The starting design was a 124-residue nanobody directed at a CdiI immunity protein domain-containing protein from Pseudomonadota. No binding was measured for this document; every structure and effect is a prediction.

Target sequence: MSEILEYFFDAYFHQDWREDYASSFKAVEDFAKFESIESKAKLVGALNDLLKKEDLPQNTINKLGGNFKPESEGMEVREWIIRVLEILCR

Starting nanobody: QVQLVESGGGLVQPGGSLRLSCAASGFTSRYANMGWFRQDPGKEREFVAALRGFEGTTAYADSVKGRFTISRDNAKNTLYLQMNNPKPEDTAVYYCARLDPRFPVITVESARYWGQGTQVTVSS

Predicted structure:
Amino acid sequence: MSEILEYFFDAYFHQDWREDYASSFKAVEDFAKFESIESKAKLVGALNDLLKKEDLPQNTINKLGGNFKPESEGMEVREWIIRVLEILCR
Amino acid sequence: QVQLVESGGGLVQPGGSLRLSCAASGFTSRYANMGWFRQDPGKEREFVAALRGFEGTTAYADSVKGRFTISRDNAKNTLYLQMNNPKPEDTAVYYCARLDPRFPVITVESARYWGQGTQVTVSS
């Protein structure tokens, strides 16, 4: 597992994250706000690497240690990753 | 379930040393935002030391700079506080905490989860 993905999901999708955030994208906005430019660049790279895979199972994000799955917000995993990248690259 | 269990407290002589441990479970502490706080009876908890961000940058209270060192062992999922040259005023219950990255100024409000504490007594 990418080290930056491990950190991201642990810090922002902790066991009580829904008390902090109404949606996954609000957590992503806070990552972009509070983390270093270097850490943000590493997260962007790790997410782009996931999108390059020909086979990306829907449960890919569910396995990364966070308390979040894209289907809980009605999204396919690729759709969710693309939306996250859009926020990070604003 | 997040759990933090402190250990290593006890009696230490001034000028000696003591290492506190905080065993973490229910999350990977490898890159977690973590810190140490302490509390005297009848007083508020106060910040001691923190590791923050993916890079693990450190911060220390002025009263402990140069004497205490925060570190972690990723293989053991354990946070440490190395207490060198302790003084009687360092006597307190020491708490391990998992910190919220949204709080750039580290105070009690920065802590998301707490351990149960371990007593450190520096003999006078």

Residues are numbered sequentially along each chain, without an antibody numbering scheme.

The nanobody sat across an acidic surface with exposed aromatic residues. Its CDR1 and F54 of CDR2 lay along the target helix bearing E3, I4, E6, Y7 and D10. In CDR3, R98 formed a salt bridge with target D10, P101 rested against Y12, and R102 reached D20, D30 and F34. Binder R112 and Y113 met the target loop around H14. Two binder carboxylates lay near like charges, E55 by target E38 and D100 by target D20.

## Step 1: R52V

The modeled complex suggested that R52V, in CDR2, tightened binding relative to the starting design. Neither arginine nor valine held a steady contact with the target, and binder Y31 lost its hydrogen bond to target E3, so the contacts do not explain the gain. The mutation was carried forward.

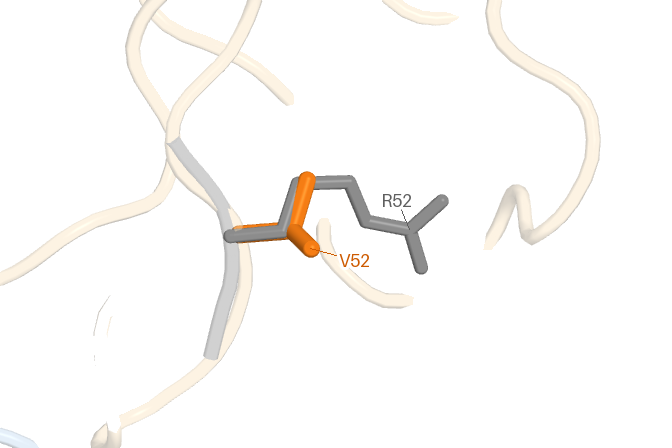
R52V, with no target residue near enough to draw; close-ups show the old side chain in gray, the new one in orange and target residues in blue. Each close-up shows one of several predicted models, with close polar atoms joined by dashes; the text goes by what most predictions agree on, which may be fewer bonds.

## Step 2: F54Y

With F54Y, in CDR2, predicted binding was about the same as for the running best. Phenylalanine had lain against target E3, I4 and Y7. Tyrosine kept I4 and Y7, traded E3 for S39, and made backbone hydrogen bonds with Y7 and E35. Binder E55 also came near target E35, a repulsion that may have offset the new bonds. F54 stayed.

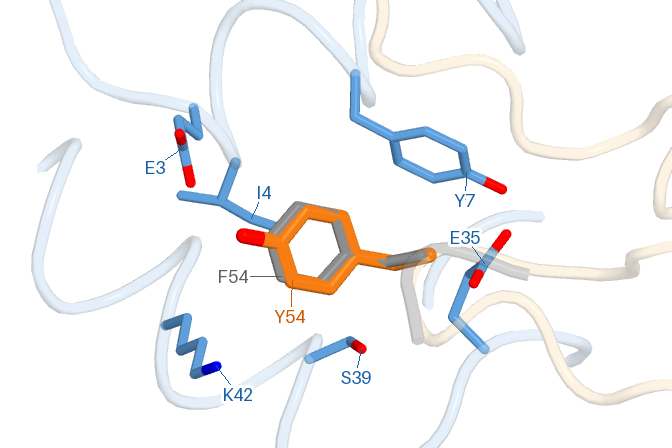
F54Y with target E3, I4, Y7, E35, S39 and K42.

## Step 3: D100F

CDR3 was changed by D100F, and the computed result was stronger binding. Aspartate had sat near the like charge of target D20, whereas phenylalanine settled against A11 and H14. Binder P101 gained contact with target A11 and F103 with F34, although V2 let go of Q15 and R102 of D30. Replacing a repelled charge with a ring that could cover the surface plausibly accounted for the gain. The running best now carried V52 and F100.

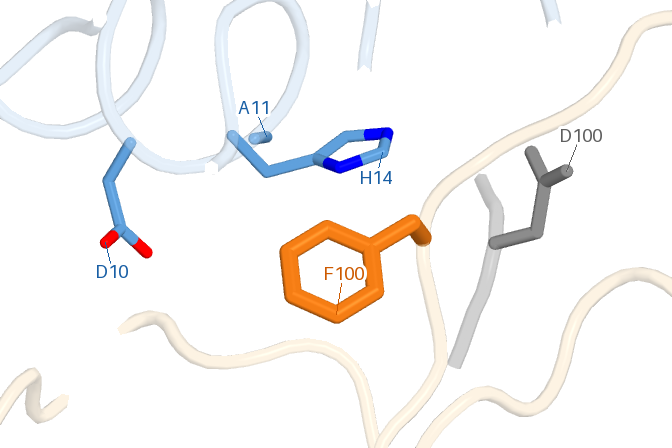
D100F with target D10, A11 and H14.

## Step 4: R112Q

The model suggested that R112Q, in CDR3, loosened binding. In the running best, arginine formed salt bridges with target E19 and D20. The shorter, neutral glutamine instead hydrogen-bonded to H14, and binder F100 shifted from target A11 to D20. Losing the link to the acidic pair was the likely cost, and R112 was retained.

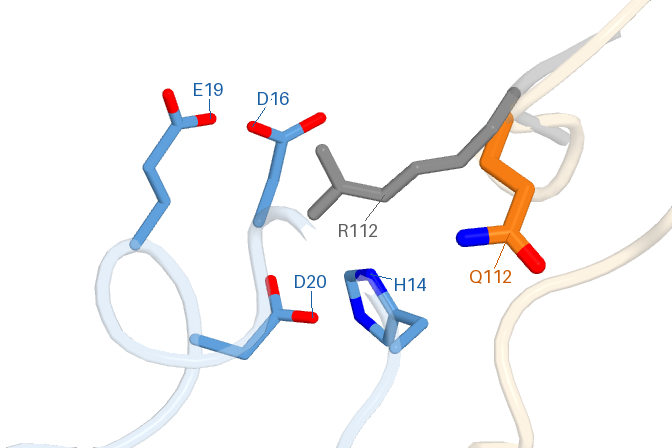
R112Q with target H14, D16, E19 and D20.

## Step 5: F54Y with F100 present

On this background, the F54Y variant was essentially unchanged in predicted binding. Both rings touched target E3, I4, Y7 and S39 and had a backbone hydrogen bond with E35. Tyrosine added another with Y7, but its hydroxyl seemed to offer little beyond what the ring supplied. F54 remained.

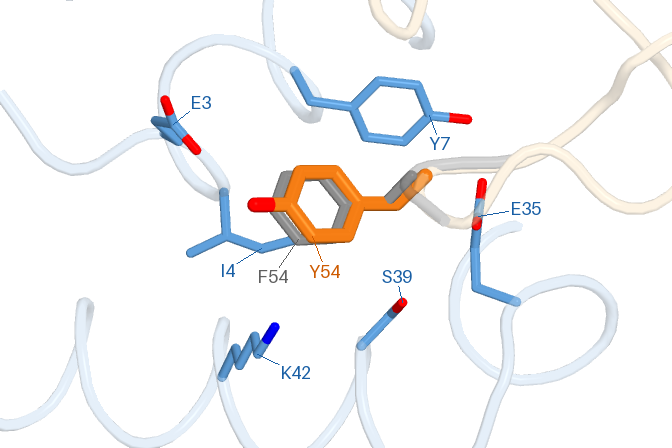
F54Y on the F100 background, with target E3, I4, Y7, E35, S39 and K42.

## Step 6: P101I

The binder was altered by P101I in CDR3, and weaker binding was predicted. Proline had nestled against target A11 and Y12. Isoleucine found no lasting contact, and neighboring F100 also lost A11. The larger, branched side chain may have kept this part of the loop from seating. The mutation was dropped.

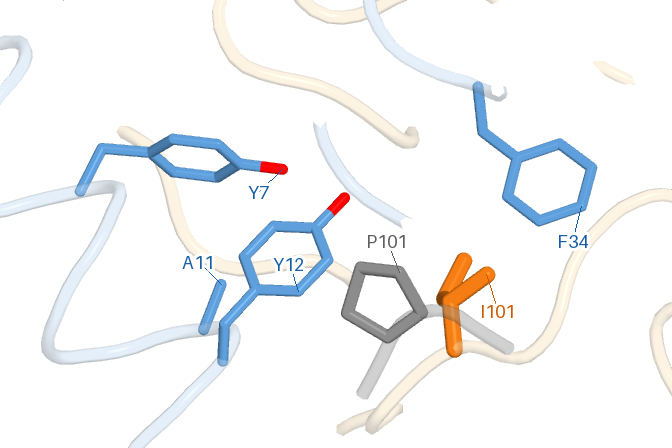
P101I with target Y7, A11, Y12 and F34.

## Step 7: P101S

Modeling suggested that P101S left binding about where it was. Serine gave up proline's contacts with target A11 and Y12, but hydrogen-bonded to H14 and D20 and lay against D20 and Y21. Binder F100 again lost A11, while P104 reached target F34. A small polar residue apparently found enough new partners to compensate. P101 was kept.

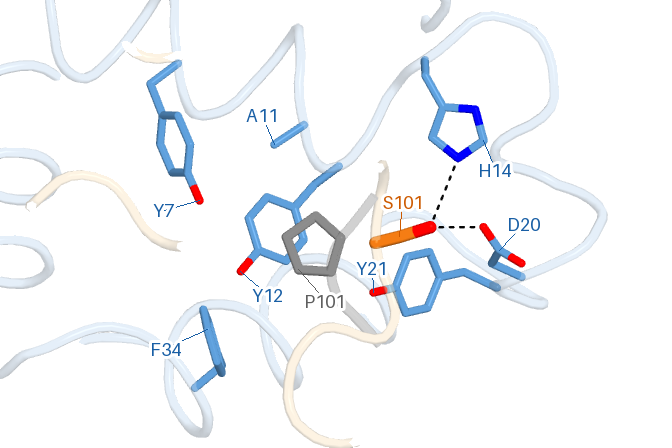
P101S with target Y7, A11, Y12, H14, D20, Y21 and F34.

## Step 8: F54M

In predicted binding, the F54M variant was impaired. Methionine still touched target E3, I4 and Y7, but lacked phenylalanine's contact with S39 and the backbone hydrogen bond with E35. Since tyrosine had been tolerated, the site probably suited a flat, rigid ring better than a flexible hydrophobic chain. F54 stayed in place.

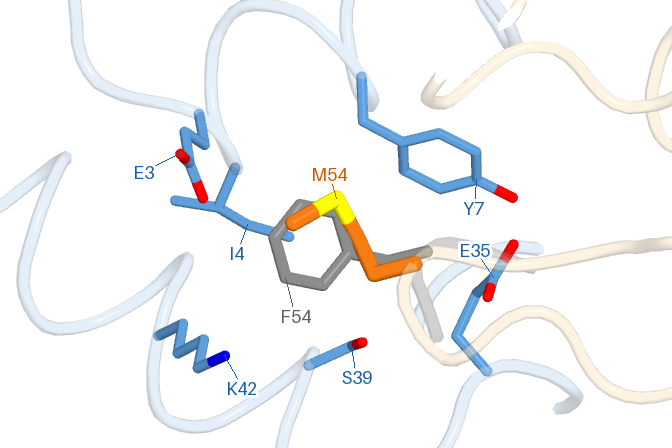
F54M with target E3, I4, Y7, E35, S39 and K42.

## Step 9: R102P

CDR3 received R102P, and a large gain in predicted binding followed. Arginine's salt bridge with target D20 gave way to proline lying against D20 and Y21, and binder P104 gained contact with target F34. An exposed salt bridge can be worth little once the loss of water and side-chain freedom is paid for. Proline, following P101, may have fixed the loop in a shape that fitted the surface. It joined V52 and F100 in the running best.

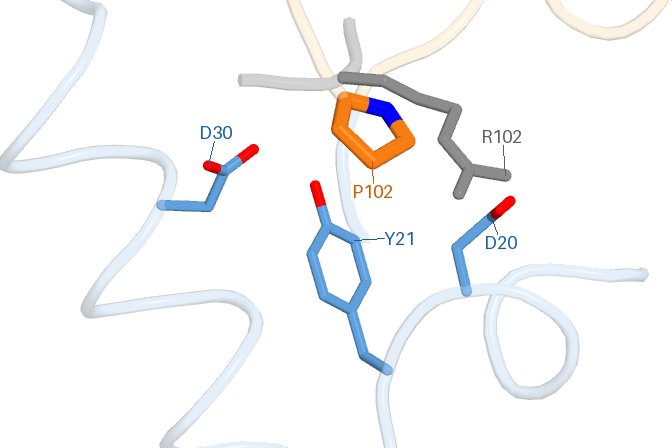
R102P with target D20, Y21 and D30.

## Step 10: Y31F

The modeled complex indicated that Y31F, in CDR1, made no real difference to binding. Phenylalanine preserved the ring's contacts with target E3 and Y7 and lost the hydrogen bond to E6, which therefore seemed dispensable. The running best kept Y31.

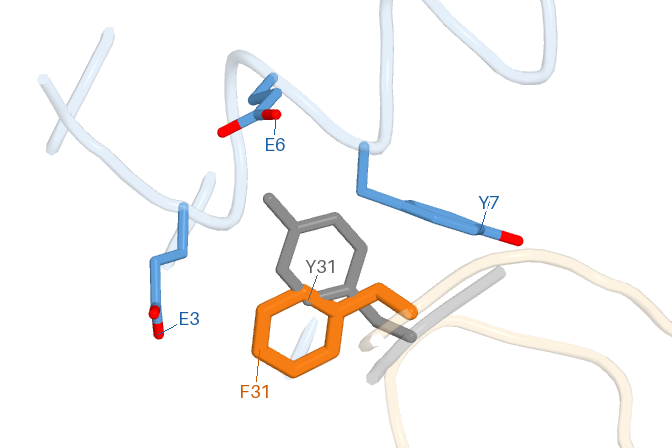
Y31F with target E3, E6 and Y7.

## Step 11: F100D

The F100D variant, which restored the starting residue, was predicted to bind less well. Aspartate touched target H14 but not A11, and binder R112 lost its salt bridges with target D16, E19 and D20. This agreed with step 3 and suggested that the ring also helped position R112. F100 was retained.

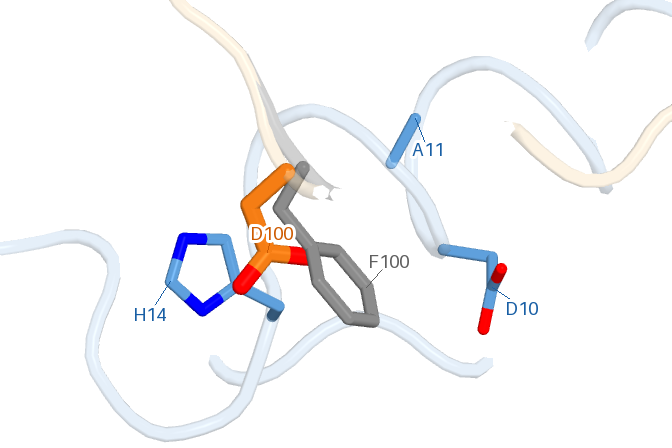
F100D with target D10, A11 and H14.

## Step 12: P104T

CDR3 was changed by P104T, with no net effect on computed binding. Proline had touched target F34, whereas threonine had no stable partner. Binder V52 and F103 also met F34 in the running best, which may explain why this contact could be spared. P104 stayed.

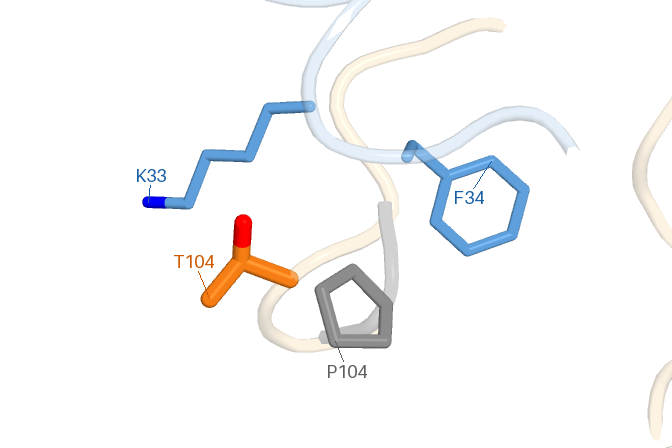
P104T with target K33 and F34.

## Step 13: R112Y

The model suggested that R112Y left binding much the same. Arginine had leaned on target H14 and formed salt bridges with D16, E19 and D20. Tyrosine lay against H14 and D16 and hydrogen-bonded to E19 and D20. Set beside glutamine in step 4, this implied that reaching the acidic pair with a hydrogen-bond donor mattered more than carrying a charge. R112 was kept.

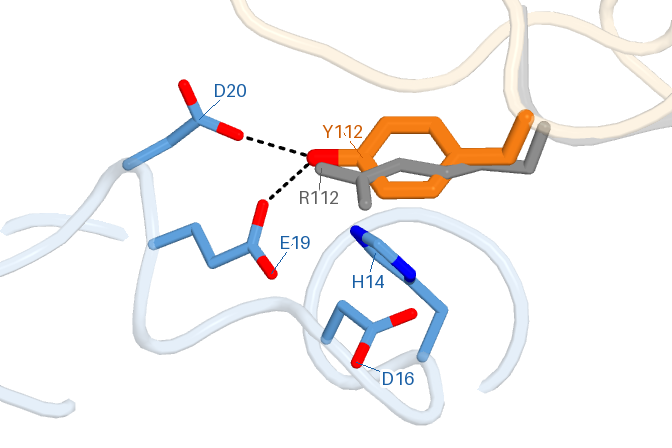
R112Y with target H14, D16, E19 and D20.

## Step 14: F100L

Predicted binding was severely impaired in the F100L variant. Leucine kept target H14 but lost A11, and binder R112 lost its salt bridge with target E19. Hydrophobicity alone was apparently insufficient, as only the aromatic ring had spanned A11 and H14. The contacts do not explain why leucine fared worse than aspartate. The mutation was discarded.

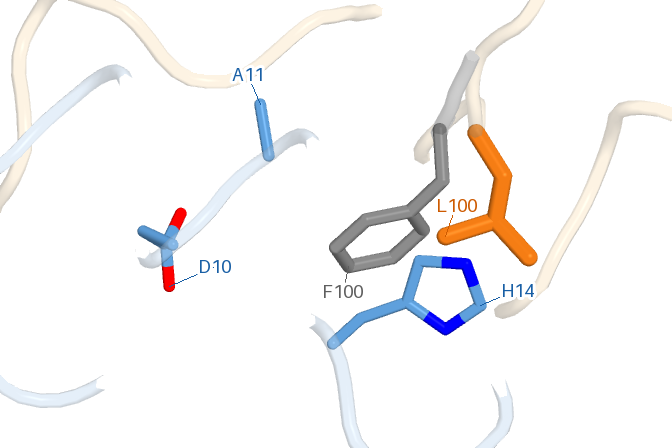
F100L with target D10, A11 and H14.

## Step 15: P102L

The binder was altered by P102L, and computed binding fell sharply. Leucine kept neither of proline's contacts, target D20 and Y21, and binder V52 came away from target F34. A new hydrogen bond from binder Y113 to target Q15 and relief of the E55 repulsion with target E38 did not compensate. Proline's compact shape and backbone constraint seemed to matter more than its nonpolar character. P102 remained.

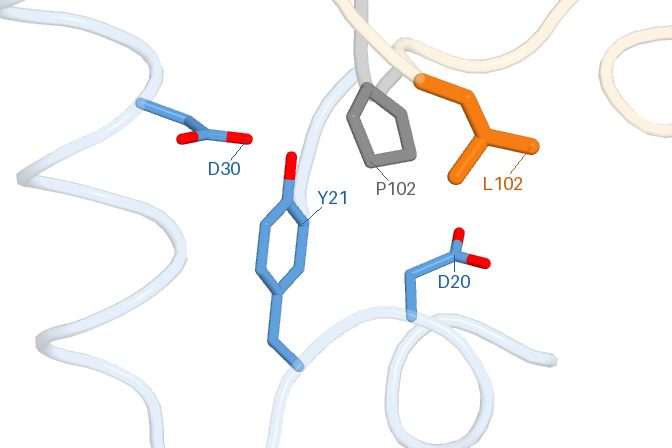
P102L with target D20, Y21 and D30.

## Step 16: P102H

Modeling suggested that P102H greatly loosened binding. Histidine touched and hydrogen-bonded to target D20 but lost Y21. Further away, binder N33 lost its hydrogen bond to target Y7, V52 its contact with F34, and F54 its backbone hydrogen bond with E35, while E55 approached the like charge of E35. These scattered changes fitted the idea that proline helped seat the whole binder, and P102 was kept.

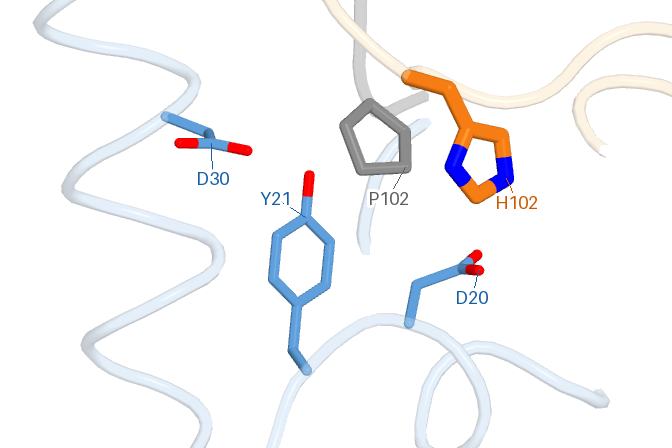
P102H with target D20, Y21 and D30.

## Step 17: P101M

The P101M variant was weaker in predicted binding. Methionine kept target A11 and Y12, added F34, and made backbone hydrogen bonds with A11 and H14. Binder F54 gained a backbone hydrogen bond with target Y7, while R30 lost its salt bridge with E3. The richer local contacts do not explain the decline, but with isoleucine also worse and serine tolerated, the position appeared to prefer small residues. P101 stayed.

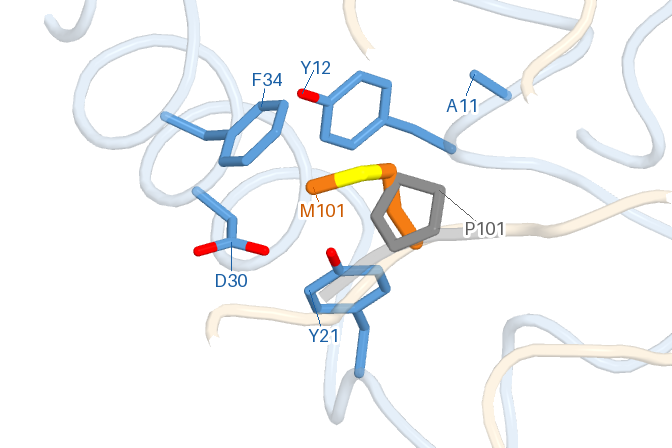
P101M with target A11, Y12, Y21, D30 and F34.

## Step 18: F103Y

CDR3 was changed by F103Y, and a loss of binding was predicted. Phenylalanine had rested against target F34. Tyrosine kept that contact, also touched Y12, and formed hydrogen bonds with Y7, Y12 and E35 and a backbone one with D30. These additions do not explain the outcome, though burying a hydroxyl may have cost more than they repaid. F103 was retained.

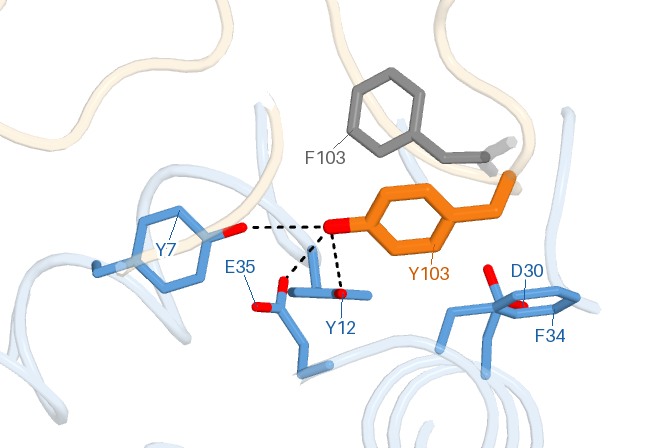
F103Y with target Y7, Y12, D30, F34 and E35.

## The resulting design

The overall best was the design from step 9, carrying R52V, D100F and R102P. It was predicted to bind far better than the start, and its interface was modeled with confidence.

Final nanobody: QVQLVESGGGLVQPGGSLRLSCAASGFTSRYANMGWFRQDPGKEREFVAALVGFEGTTAYADSVKGRFTISRDNAKNTLYLQMNNPKPEDTAVYYCARLFPPFPVITVESARYWGQGTQVTVSS

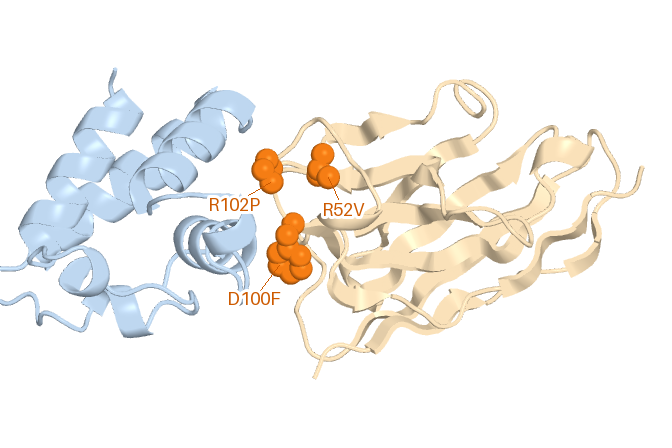
The whole final complex, with the target in pale blue, the binder in pale orange and side chains that differ from the start as orange spheres.

## What this target wants

The predictions favor close-fitting rings on this surface, despite its acidity. CDR3 carried much of the interface, with phenylalanine at binder position 100 across target A11 and H14, a small residue at 101, proline at 102 against target D20 and Y21, and phenylalanine at 103 against F34. Position 112 called for a long hydrogen-bond donor, arginine or tyrosine, able to reach target E19 and D20.

Along the target's E3 to Y7 stretch, the predictions favor an aromatic ring at binder position 54, with phenylalanine and tyrosine comparable there and at 31. Valine was preferred to arginine at 52, and 104 tolerated threonine. Binder R30, N33 and R98 supplied polar contacts but were never varied, nor was E55, which remained near the like charge of target E38.

The predictions argue against aspartate or leucine at binder position 100, bulky aliphatic chains at 101, giving up proline at 102, tyrosine at 103, methionine at 54 and glutamine at 112. Extra hydrogen bonds alone were a poor guide to better predicted binding.